# Minibinder design against a ribonuclease P protein

Target, the ribonuclease P protein component from Mycoplasmatota: MQKQFRLKKNWDFQKVIDNKKYVANKYLIIYFLESNEFKIGITIPKKFENSVGRNYNKRQIKAILNQMDILGYKYHFVFIARKEFCQASFKEKEEAVAQLFEKFRIYAKKRII

Starting binder, a 69-residue minibinder: QSREERKRRIREFFVRVMRDQIREFRENYGEEASEEELRLFIEALIALVILALDMLNDDDDDDDDDFFQ

Predicted structure:
């Protein structure tokens, strides 16, 4: 994931979370905020993983997103991993993220109309 | 002071967000929420609490996990 698509954890995350629009499943939550550009923030609570594990999970999320046709959405997204995500296989992580973006697409489709 | 002010802002932010999300869930779903919808809503709130605690218990050394370290 390119540097230009990254959110800073502080107030950038707060703005997206404060919009209070989200999709969720057993593995993770994605908050989103309509914007003029695509950006993401990823947080893995330190309670679930050490630094190595957190970076590993972040790279996995970024790899999954790079395989999806989502970079064209003009939204800021904040990913919040749950413990189950951190313990899941890559295939389960991939399926979990895909499921949430299907839910998001339903929301985004309504906004266009 | 700065550190304590940051913690106060974090607490106020998360309390406000969670309060608002609870209100919106009640208004949008009320008695129509399925057991699964309610469970996922509660899990989202728990995730917010865990994140808040994670941020409150950190130094300002935030790895800035967004920056591909």
């Amino acid at each position: 994931m390119q540097k230009q698509f990254r959110l800073k954890k502080n107030w950038d995350f707060q703005k997206v979370i404060d919009n209070k629009k989200y999709v969720a499943n057993k593995y993770l939550i994605i908050y989103f905020l309509e914007s003029n550009e695509f950006k993401i923030g990823i947080t893995i609570p330190k309670k679930f993983e050490n630094s190595v594990g957190r970076n590993y999970n972040k790279r996995q999320i970024k790899a999954i997103l790079n395989q999806m046709d989502i970079l064209g959405y003009k939204y800021h997204f904040v990913f919040i991993a749950r413990k189950e995500f951190c313990q899941a296989s890559f295939k389960e992580k991939e399926e979990a993220v895909a499921q949430l973006f299907e839910k998001f697409r339903i929301y985004a489709k309504k906004r266009i109309i | 002071q700065s550190r304590e002010e940051r913690k106060r802002r974090i607490r106020e932010f998360f309390v406000r967000v969670m309060r608002d999300q609870i209100r919106e869930f009640r208004e949008n779903y009320g008695e129509e929420a399925s057991e699964e919808e309610l469970r996922l809503f509660i899990e989202a709130l728990i995730a917010l609490v865990i994140l808040a605690l994670d941020m409150l218990n950190d130094d300002d050394d935030d790895d800035d996990d967004d920056f591909f370290q």

The site ran across a target helix bearing Gln14, Ile17 and Asp18, over a sheet presenting Tyr22, Ile29, Tyr31 and Ile80, and on to Pro45, Lys46 and Phe48. Basic target residues such as Lys20, Arg54 and Arg82 bordered it. The binder lay against this surface with two helices, followed by an aspartate-rich tail. All structures and outcomes here are computed predictions, plausible but not checked by experiment. Each trial mutated the best binder so far, called the parent sequence, and was compared with it.

Trial 1. Arginine in place of Asp58 and glutamate in place of Asp63, both in the tail, left predicted binding about the same. Asp58 had formed a salt bridge with the target's Lys46, whereas arginine put a positive charge near both Lys46 and Arg54. Glu63 failed to keep the bridge to the target's Arg54, while the binder's Asp62 moved against Lys46. A flexible tail with so many acids may be able to compensate for losing one pairing. The parent sequence was kept.

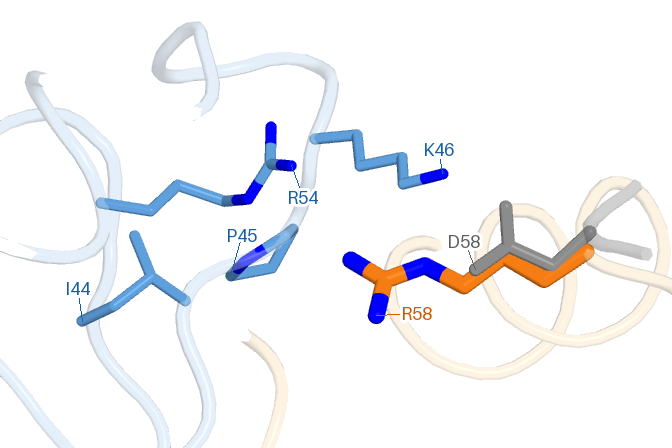
Arginine in place of Asp58 near the target's Lys46 and Arg54, with the old side chain gray, the new one orange and target residues blue. Each close-up shows one of several predicted models, with close polar atoms joined by dashes; the discussion ignores those that don't recur across predictions.

Trial 2. Tyrosine in place of Phe67, near the end of the tail, made no real difference to the prediction. The phenylalanine had rested against the target's Arg6 and Lys8, and the tyrosine settled on its Ile40 instead. Such a move for one added hydroxyl suggested that the ring had no fixed pocket. The mutation was not retained.

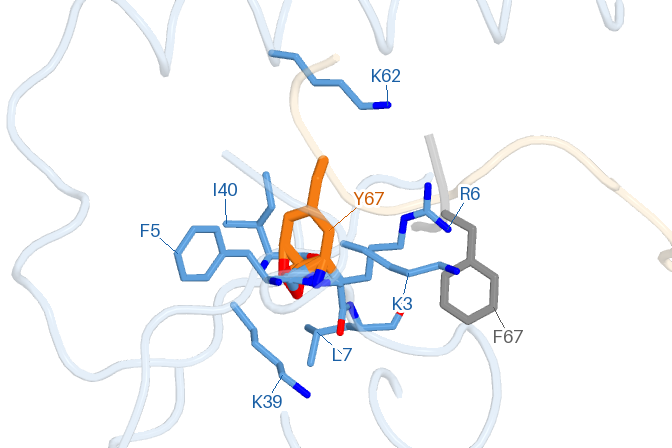
Tyrosine in place of Phe67, with the old binder overlaid on the new pose and the target's Arg6, Lys39 and Ile40 among the residues drawn.

Trial 3. With asparagine in place of both Phe41, in the second helix, and Asp58, the design came out level in the prediction. Phe41 had only grazed the target's Tyr22, to which Asn41 formed a hydrogen bond. Asn58 held the target's Lys46 by a hydrogen bond instead of a salt bridge. The binder shifted, and its Gln21 lost its packing against the target's Lys20 and Tyr31, so gains and losses may have cancelled. Neither mutation was kept.

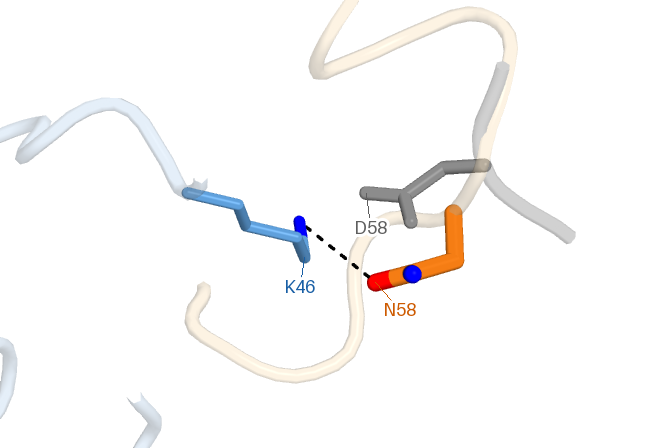
Asparagine in place of Asp58, beside the target's Lys46.

Trial 4. Leucine in place of Gln21, in the first helix, together with tyrosine in place of Ala44, in the second, was predicted to weaken binding greatly. Gln21 had lain against the target's Lys20, Tyr22 and Tyr31 and hydrogen-bonded to Tyr31, while Ala44 had sat against Tyr22. The variant could not be placed on the target with confidence, so its contacts were unknown. Leucine cannot make that hydrogen bond, and tyrosine may have been too bulky for the space, but the trial did not separate these explanations. Both mutations were discarded.

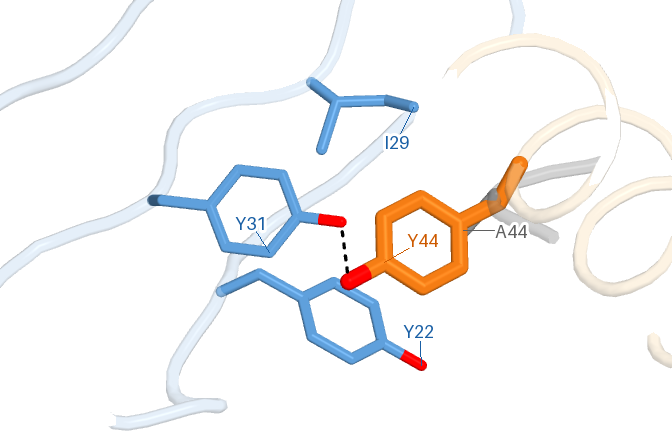
Tyrosine in place of Ala44, with the target's Tyr22, Ile29 and Tyr31.

Trial 5. Isoleucine in place of Glu43, in the second helix, came out far ahead in the prediction. The glutamate had formed a salt bridge with the target's Arg82. Isoleucine gave that up but still lay against Arg82, and it also reached Ile29 on the target's sheet. Covering this nonpolar patch was probably worth more than the ion pair, since charged groups pay a price for shedding water. The binder's Val17 lost contact with the target's Ile17. This design became the parent sequence.

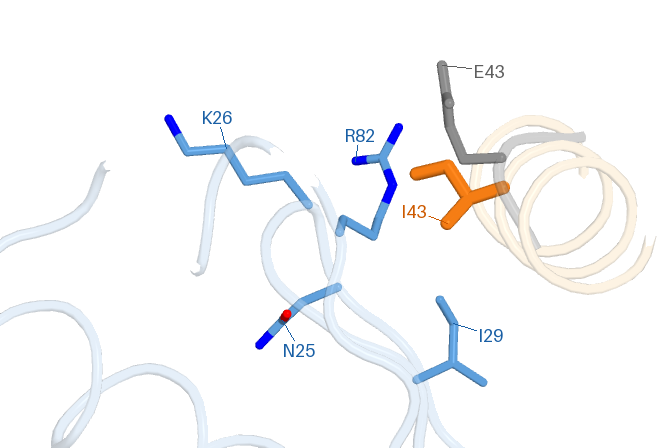
Isoleucine in place of Glu43, among the target's Asn25, Lys26, Ile29 and Arg82.

Trial 6. The prediction hardly moved with alanine in place of Asp58 and glycine in place of Asp61. The salt bridge from position 58 to the target's Lys46 disappeared, as did a backbone hydrogen bond from position 61 to its Arg6. The binder's Asp63 also let go of the target's Arg54, but Asp62 took over the bridge to Lys46. One tail aspartate apparently could stand in for another. The parent sequence stayed as it was.

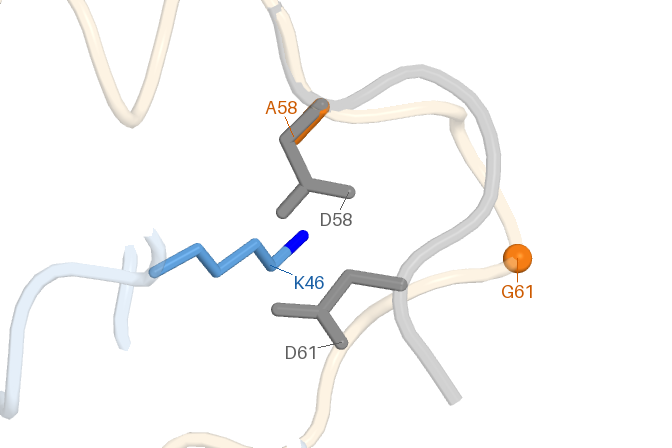
Glycine in place of Asp61 and alanine in place of Asp58, with the target's Lys46 and the old binder overlaid on the new pose.

Trial 7. Tryptophan in place of Phe13, in the first helix, and methionine in place of Leu48, in the second, were together expected to hurt badly. Like the phenylalanine, Trp13 lay against the target's Gln14 and Ile17, and it hydrogen-bonded to Asp18. Met48 touched the target's Ile17, whereas the leucine had covered Tyr31. The binder shifted: its Gln21 lost packing on Tyr31, its Asp20 lost the bridge to the target's Lys20, and its Arg39 approached the like-charged target Arg82. Either mutation could have disturbed the fit, and both were dropped.

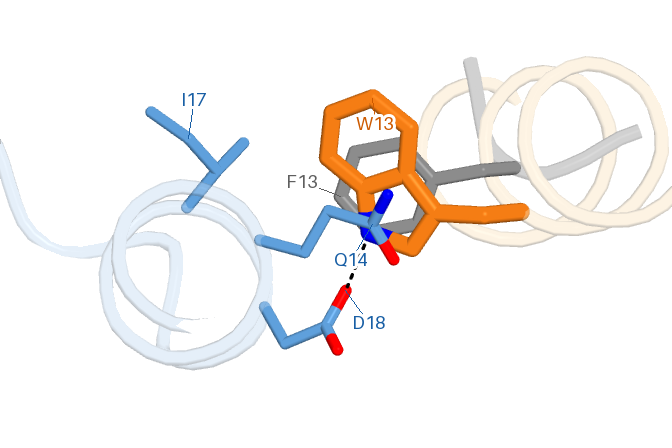
Tryptophan in place of Phe13, with the target's Gln14, Ile17 and Asp18.

Trial 8. Arginine in place of Leu38 and aspartate in place of Leu40, both in the second helix, were predicted to strengthen binding. Position 38 made no lasting contact with the target before or after. Leu40 had touched the target's Asn25, whereas Asp40 lay against Ala24 and formed a salt bridge with Lys103. The binder's Glu36 joined in on that lysine and its Ile43 reached Ala24, although Gln21 lost contact with the target's Lys20. The new charge pairing was a plausible cause, but neither mutation was tested alone. Both were carried into the new parent sequence.

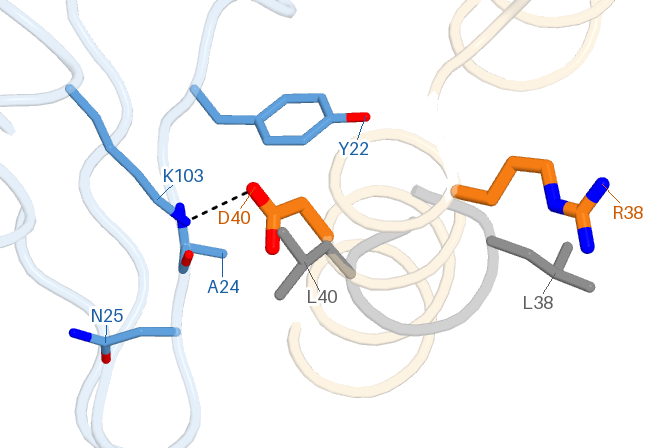
Aspartate in place of Leu40 and arginine in place of Leu38, with the target's Tyr22, Ala24, Asn25 and Lys103.

Trial 9. With leucine in place of Asp54, late in the second helix, and tyrosine in place of Asp64, in the tail, the design fell far behind in the prediction. Asp54 had rested against the target's Pro45 and Lys46 and hydrogen-bonded to the Lys46 backbone. Leucine kept only the Pro45 contact. Tyr64 reached the target's Phe13, where the aspartate had had no stable partner, but the binder moved and its Ile50 left the target's Phe48. Losing the backbone hydrogen bond may have loosened this end of the helix, though the tyrosine could also have contributed. Neither mutation went forward.

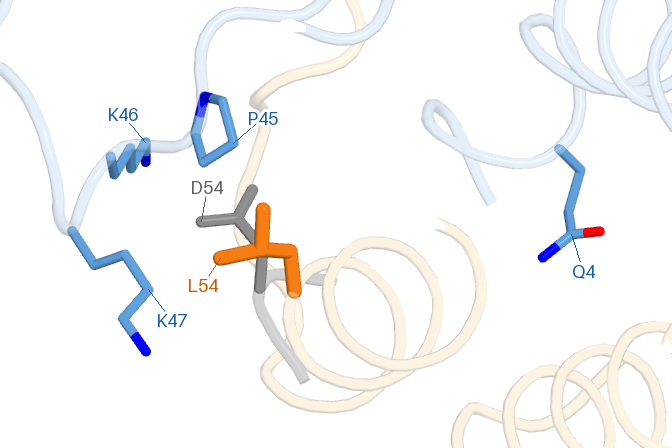
Leucine in place of Asp54, near the target's Gln4, Pro45, Lys46 and Lys47.

Trial 10. Valine in place of Ala44 and arginine in place of Asp66 were expected neither to help nor to hurt. Valine kept the contact with the target's Tyr22 and added Ile29, while the binder's Ile43 lost the target's Ala24. Asp66 had only brushed the target's Gly41, Ile42 and Lys62, and the arginine found no lasting partner. Position 44 seemed to have room for a slightly larger nonpolar group. The parent sequence was unchanged.

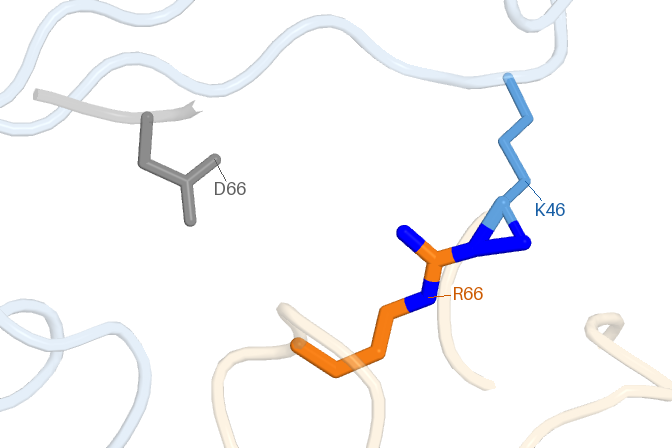
Arginine in place of Asp66, with the target's Lys46 and the old binder overlaid on the new pose.

Trial 11. Tyrosine in place of Phe67, now tried on the updated parent sequence, came out about even in the prediction. Here the phenylalanine had lain on the target's Phe13, while the tyrosine went to its Lys39 and the pose changed. Giving up the aromatic pairing at no evident cost suggested that it contributed little. Phenylalanine was retained.

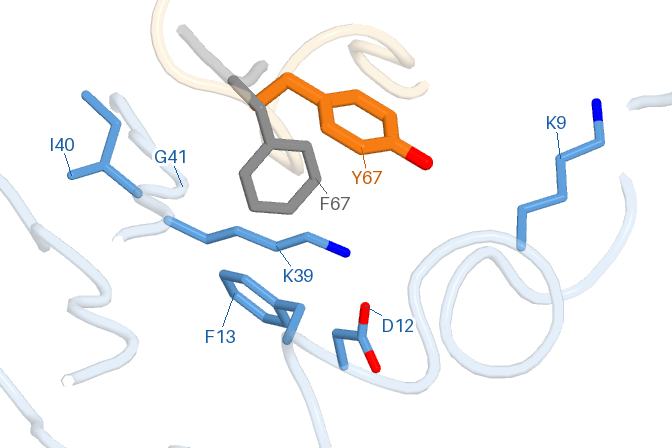
Tyrosine in place of Phe67, with the target's Phe13, Lys39 and Ile40 among the residues drawn.

Trial 12. Aspartate in place of Ala44 was predicted to weaken binding sharply. Alanine had simply packed against the target's Tyr22. Aspartate touched Tyr22 and Ile29, hydrogen-bonded to the tyrosine and formed a salt bridge with the target's Arg82. However, the binder shifted, and it lost the contact from Gln21 to Tyr22 and the bridge from Glu36 to the target's Lys103. Since valine had been tolerated here, the likely problem was a charge pushed into a largely nonpolar part of the interface, at a cost the new bonds did not repay. The mutation was set aside.

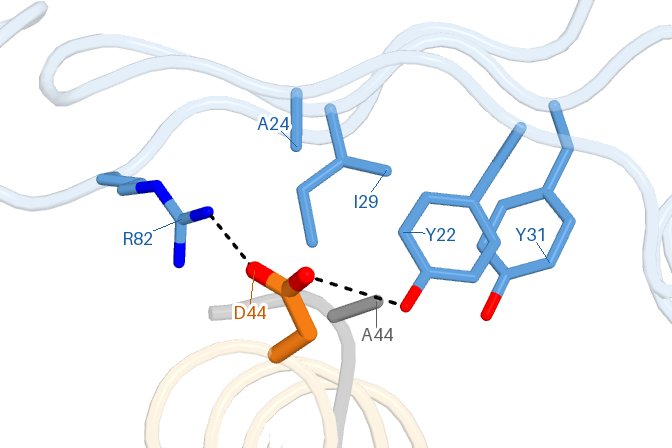
Aspartate in place of Ala44, among the target's Tyr22, Ala24, Ile29, Tyr31 and Arg82.

Trial 13. Glutamine in place of Phe13 came out behind in the prediction. The ring had spanned the target's Gln14, Ile17 and Asp18, whereas glutamine reached only Gln14, with which it formed a hydrogen bond. The binder moved, and its Glu24 replaced Asp20 as the partner of the target's Lys20. One exposed hydrogen bond was probably a poor exchange for a broad nonpolar face against the target helix. Phe13 stayed in the parent sequence.

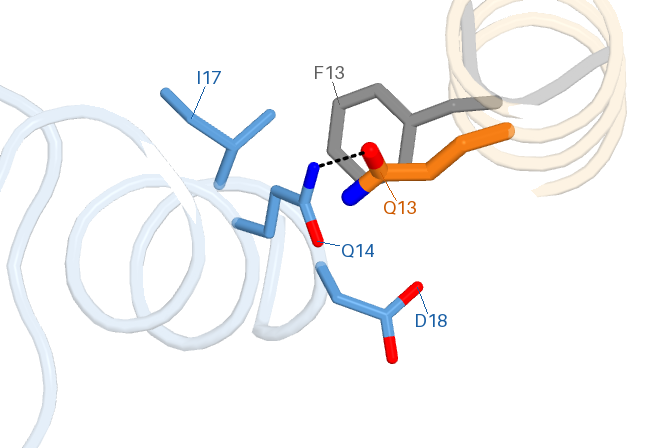
Glutamine in place of Phe13, with the target's Gln14, Ile17 and Asp18.

Trial 14. Asparagine in place of Asp66 and tyrosine in place of Phe67 had no clear effect on predicted binding. Position 66 remained at the fringe, now skimming the target's Ile42, Arg54 and Lys58. The ring at 67 left the target's Phe13 for its Arg6, yet another resting place and a further hint that the tail was mobile. Neither mutation was adopted.

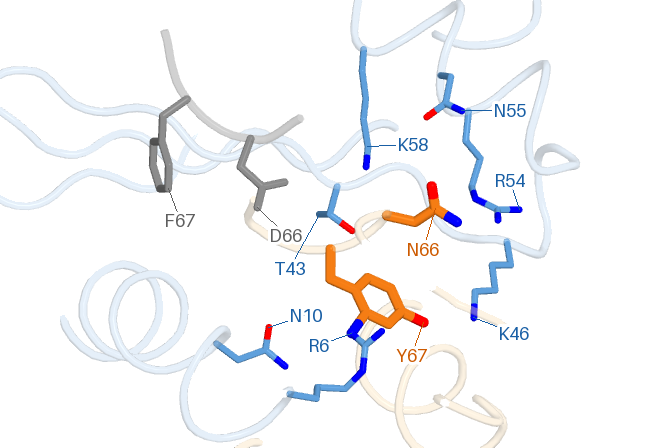
Tyrosine in place of Phe67 and asparagine in place of Asp66, with the old binder overlaid on the new pose and target residues including Arg6, Arg54 and Lys58.

Trial 15. Glutamate in place of Ile46, in the second helix, with tyrosine in place of Phe67, tied with the parent sequence in the prediction. Ile46 had made no consistent contact, while Glu46 formed a salt bridge with the target's Arg82. Tyr67 left the target's Phe13 and only grazed Arg6, Lys8 and Lys9. The binder shifted, and its Asp54 gained a bridge to the target's Lys46. The contacts did not show why these extra ion pairs brought no benefit. The mutations were not kept.

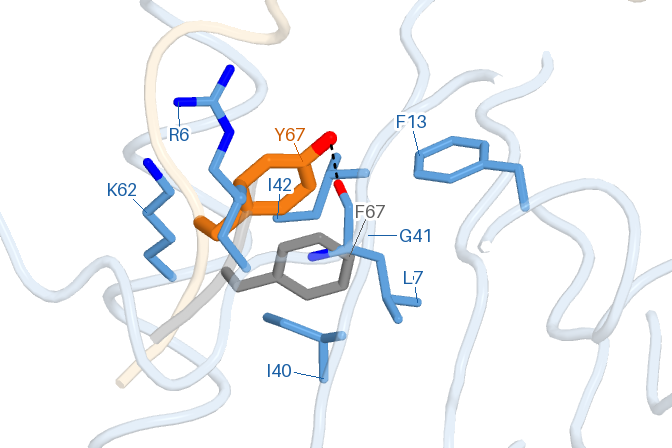
Tyrosine in place of Phe67, with target residues including Arg6, Leu7 and Phe13.

Trial 16. Predicted binding held steady with proline in place of both Asp59 and Asp60. These tail positions made only glancing contact with the target's Lys46 before and after. Prolines restrict the backbone, and the pose changed, bringing the binder's Asp65 to the target's Phe13 and its Phe67 to Gln14 and Ile17. Neither the two charges nor the exact path of the tail seemed to matter much. The parent sequence stood.

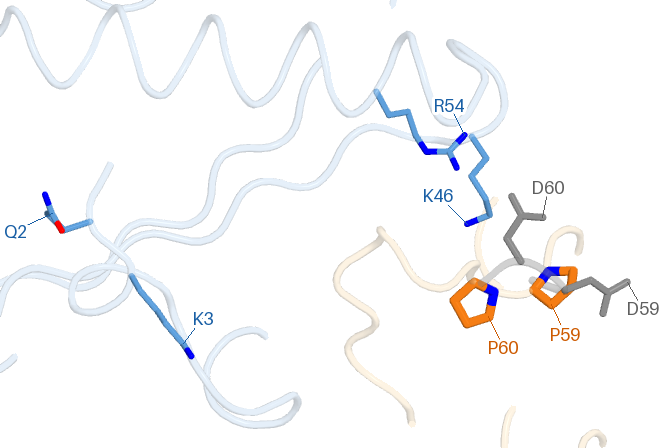
Prolines in place of Asp59 and Asp60, with the target's Gln2, Lys3, Lys46 and Arg54.

Trial 17. Glutamine in place of Arg16, in the first helix, and leucine in place of Phe67 were predicted to leave binding much as it was. Arg16 had formed a salt bridge with the target's Asp18, while glutamine merely brushed its Lys20. Leu67 lay on the target's Phe13 as the ring had. Neither that bridge nor an aromatic residue at 67 appeared essential. Both mutations were left out.

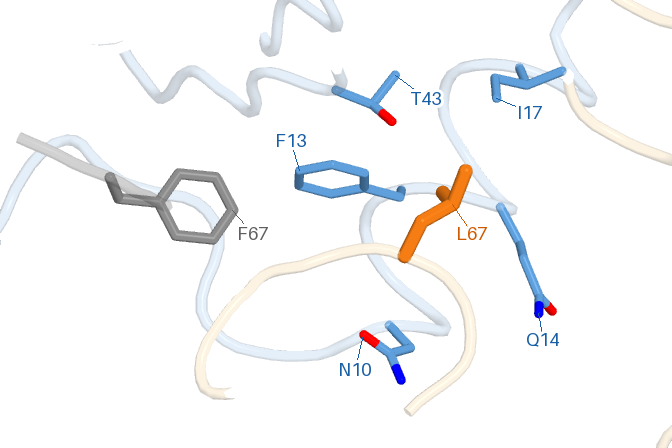
Leucine in place of Phe67, with the old binder overlaid on the new pose and target residues including Phe13, Gln14 and Ile17.

Trial 18. Asparagine in place of Asp66, on its own, came out neither ahead nor behind in the prediction. The aspartate's faint contacts with the target's Gly41, Ile42 and Lys62 shrank to Lys62 alone, and the pose moved. With no firm partner, this charge probably had little to contribute. The parent sequence was kept.

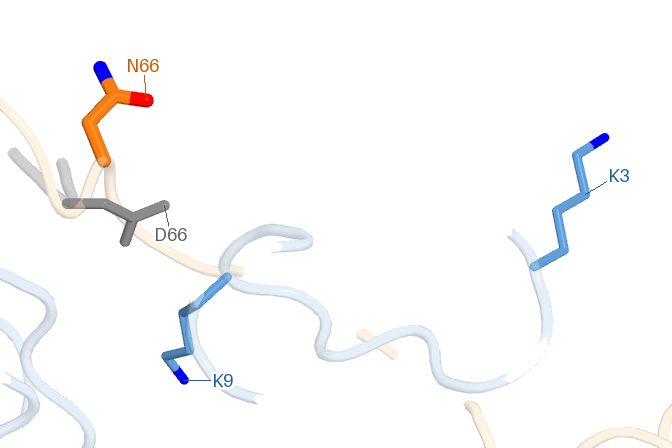
Asparagine in place of Asp66, with the target's Lys3 and Lys9.

The best design overall came from trial 8, with arginine in place of Leu38, aspartate in place of Leu40 and isoleucine in place of Glu43. It came out far ahead of the starting binder in the prediction, and its interface was modelled with confidence.

Final binder: QSREERKRRIREFFVRVMRDQIREFRENYGEEASEEERRDFIIALIALVILALDMLNDDDDDDDDDFFQ

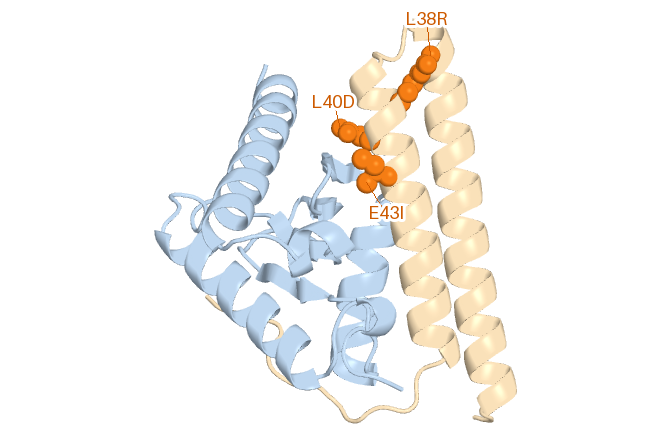
The final complex, with the target pale blue, the binder pale orange and the side chains that differ from the start as orange spheres.

Overall, the predictions favored a nonpolar center on the binder's second helix, flanked by acidic residues. Position 43 did best with isoleucine against the target's Ile29 and Arg82, and position 44 suited a small nonpolar residue, alanine or valine, against the target's Tyr22. The binder's Ala47, Leu48, Ile50 and Leu51 continued this face toward the target's Pro45 and Phe48. At one end, the binder's Glu36 and Asp40 paired with the target's Lys103. At the other, its Asp54 bonded to the backbone of the target's Lys46. On the first helix, the predictions favored phenylalanine at 13 against the target helix, and Gln21 supplied a hydrogen bond to the target's Tyr31. The support for Gln21, Asp40, Leu48 and Asp54 came from paired mutations and was less direct.

The predictions argued against burying an acid at 44 or exchanging the ring at 13 for a polar side chain. With less certainty, they also disfavored bulkier residues at those two positions and the loss of hydrogen bonding at 21 or 54. Added salt bridges did not reliably improve predicted binding, and mutations confined to the tail made little difference, so the choices that counted lay on the two helices.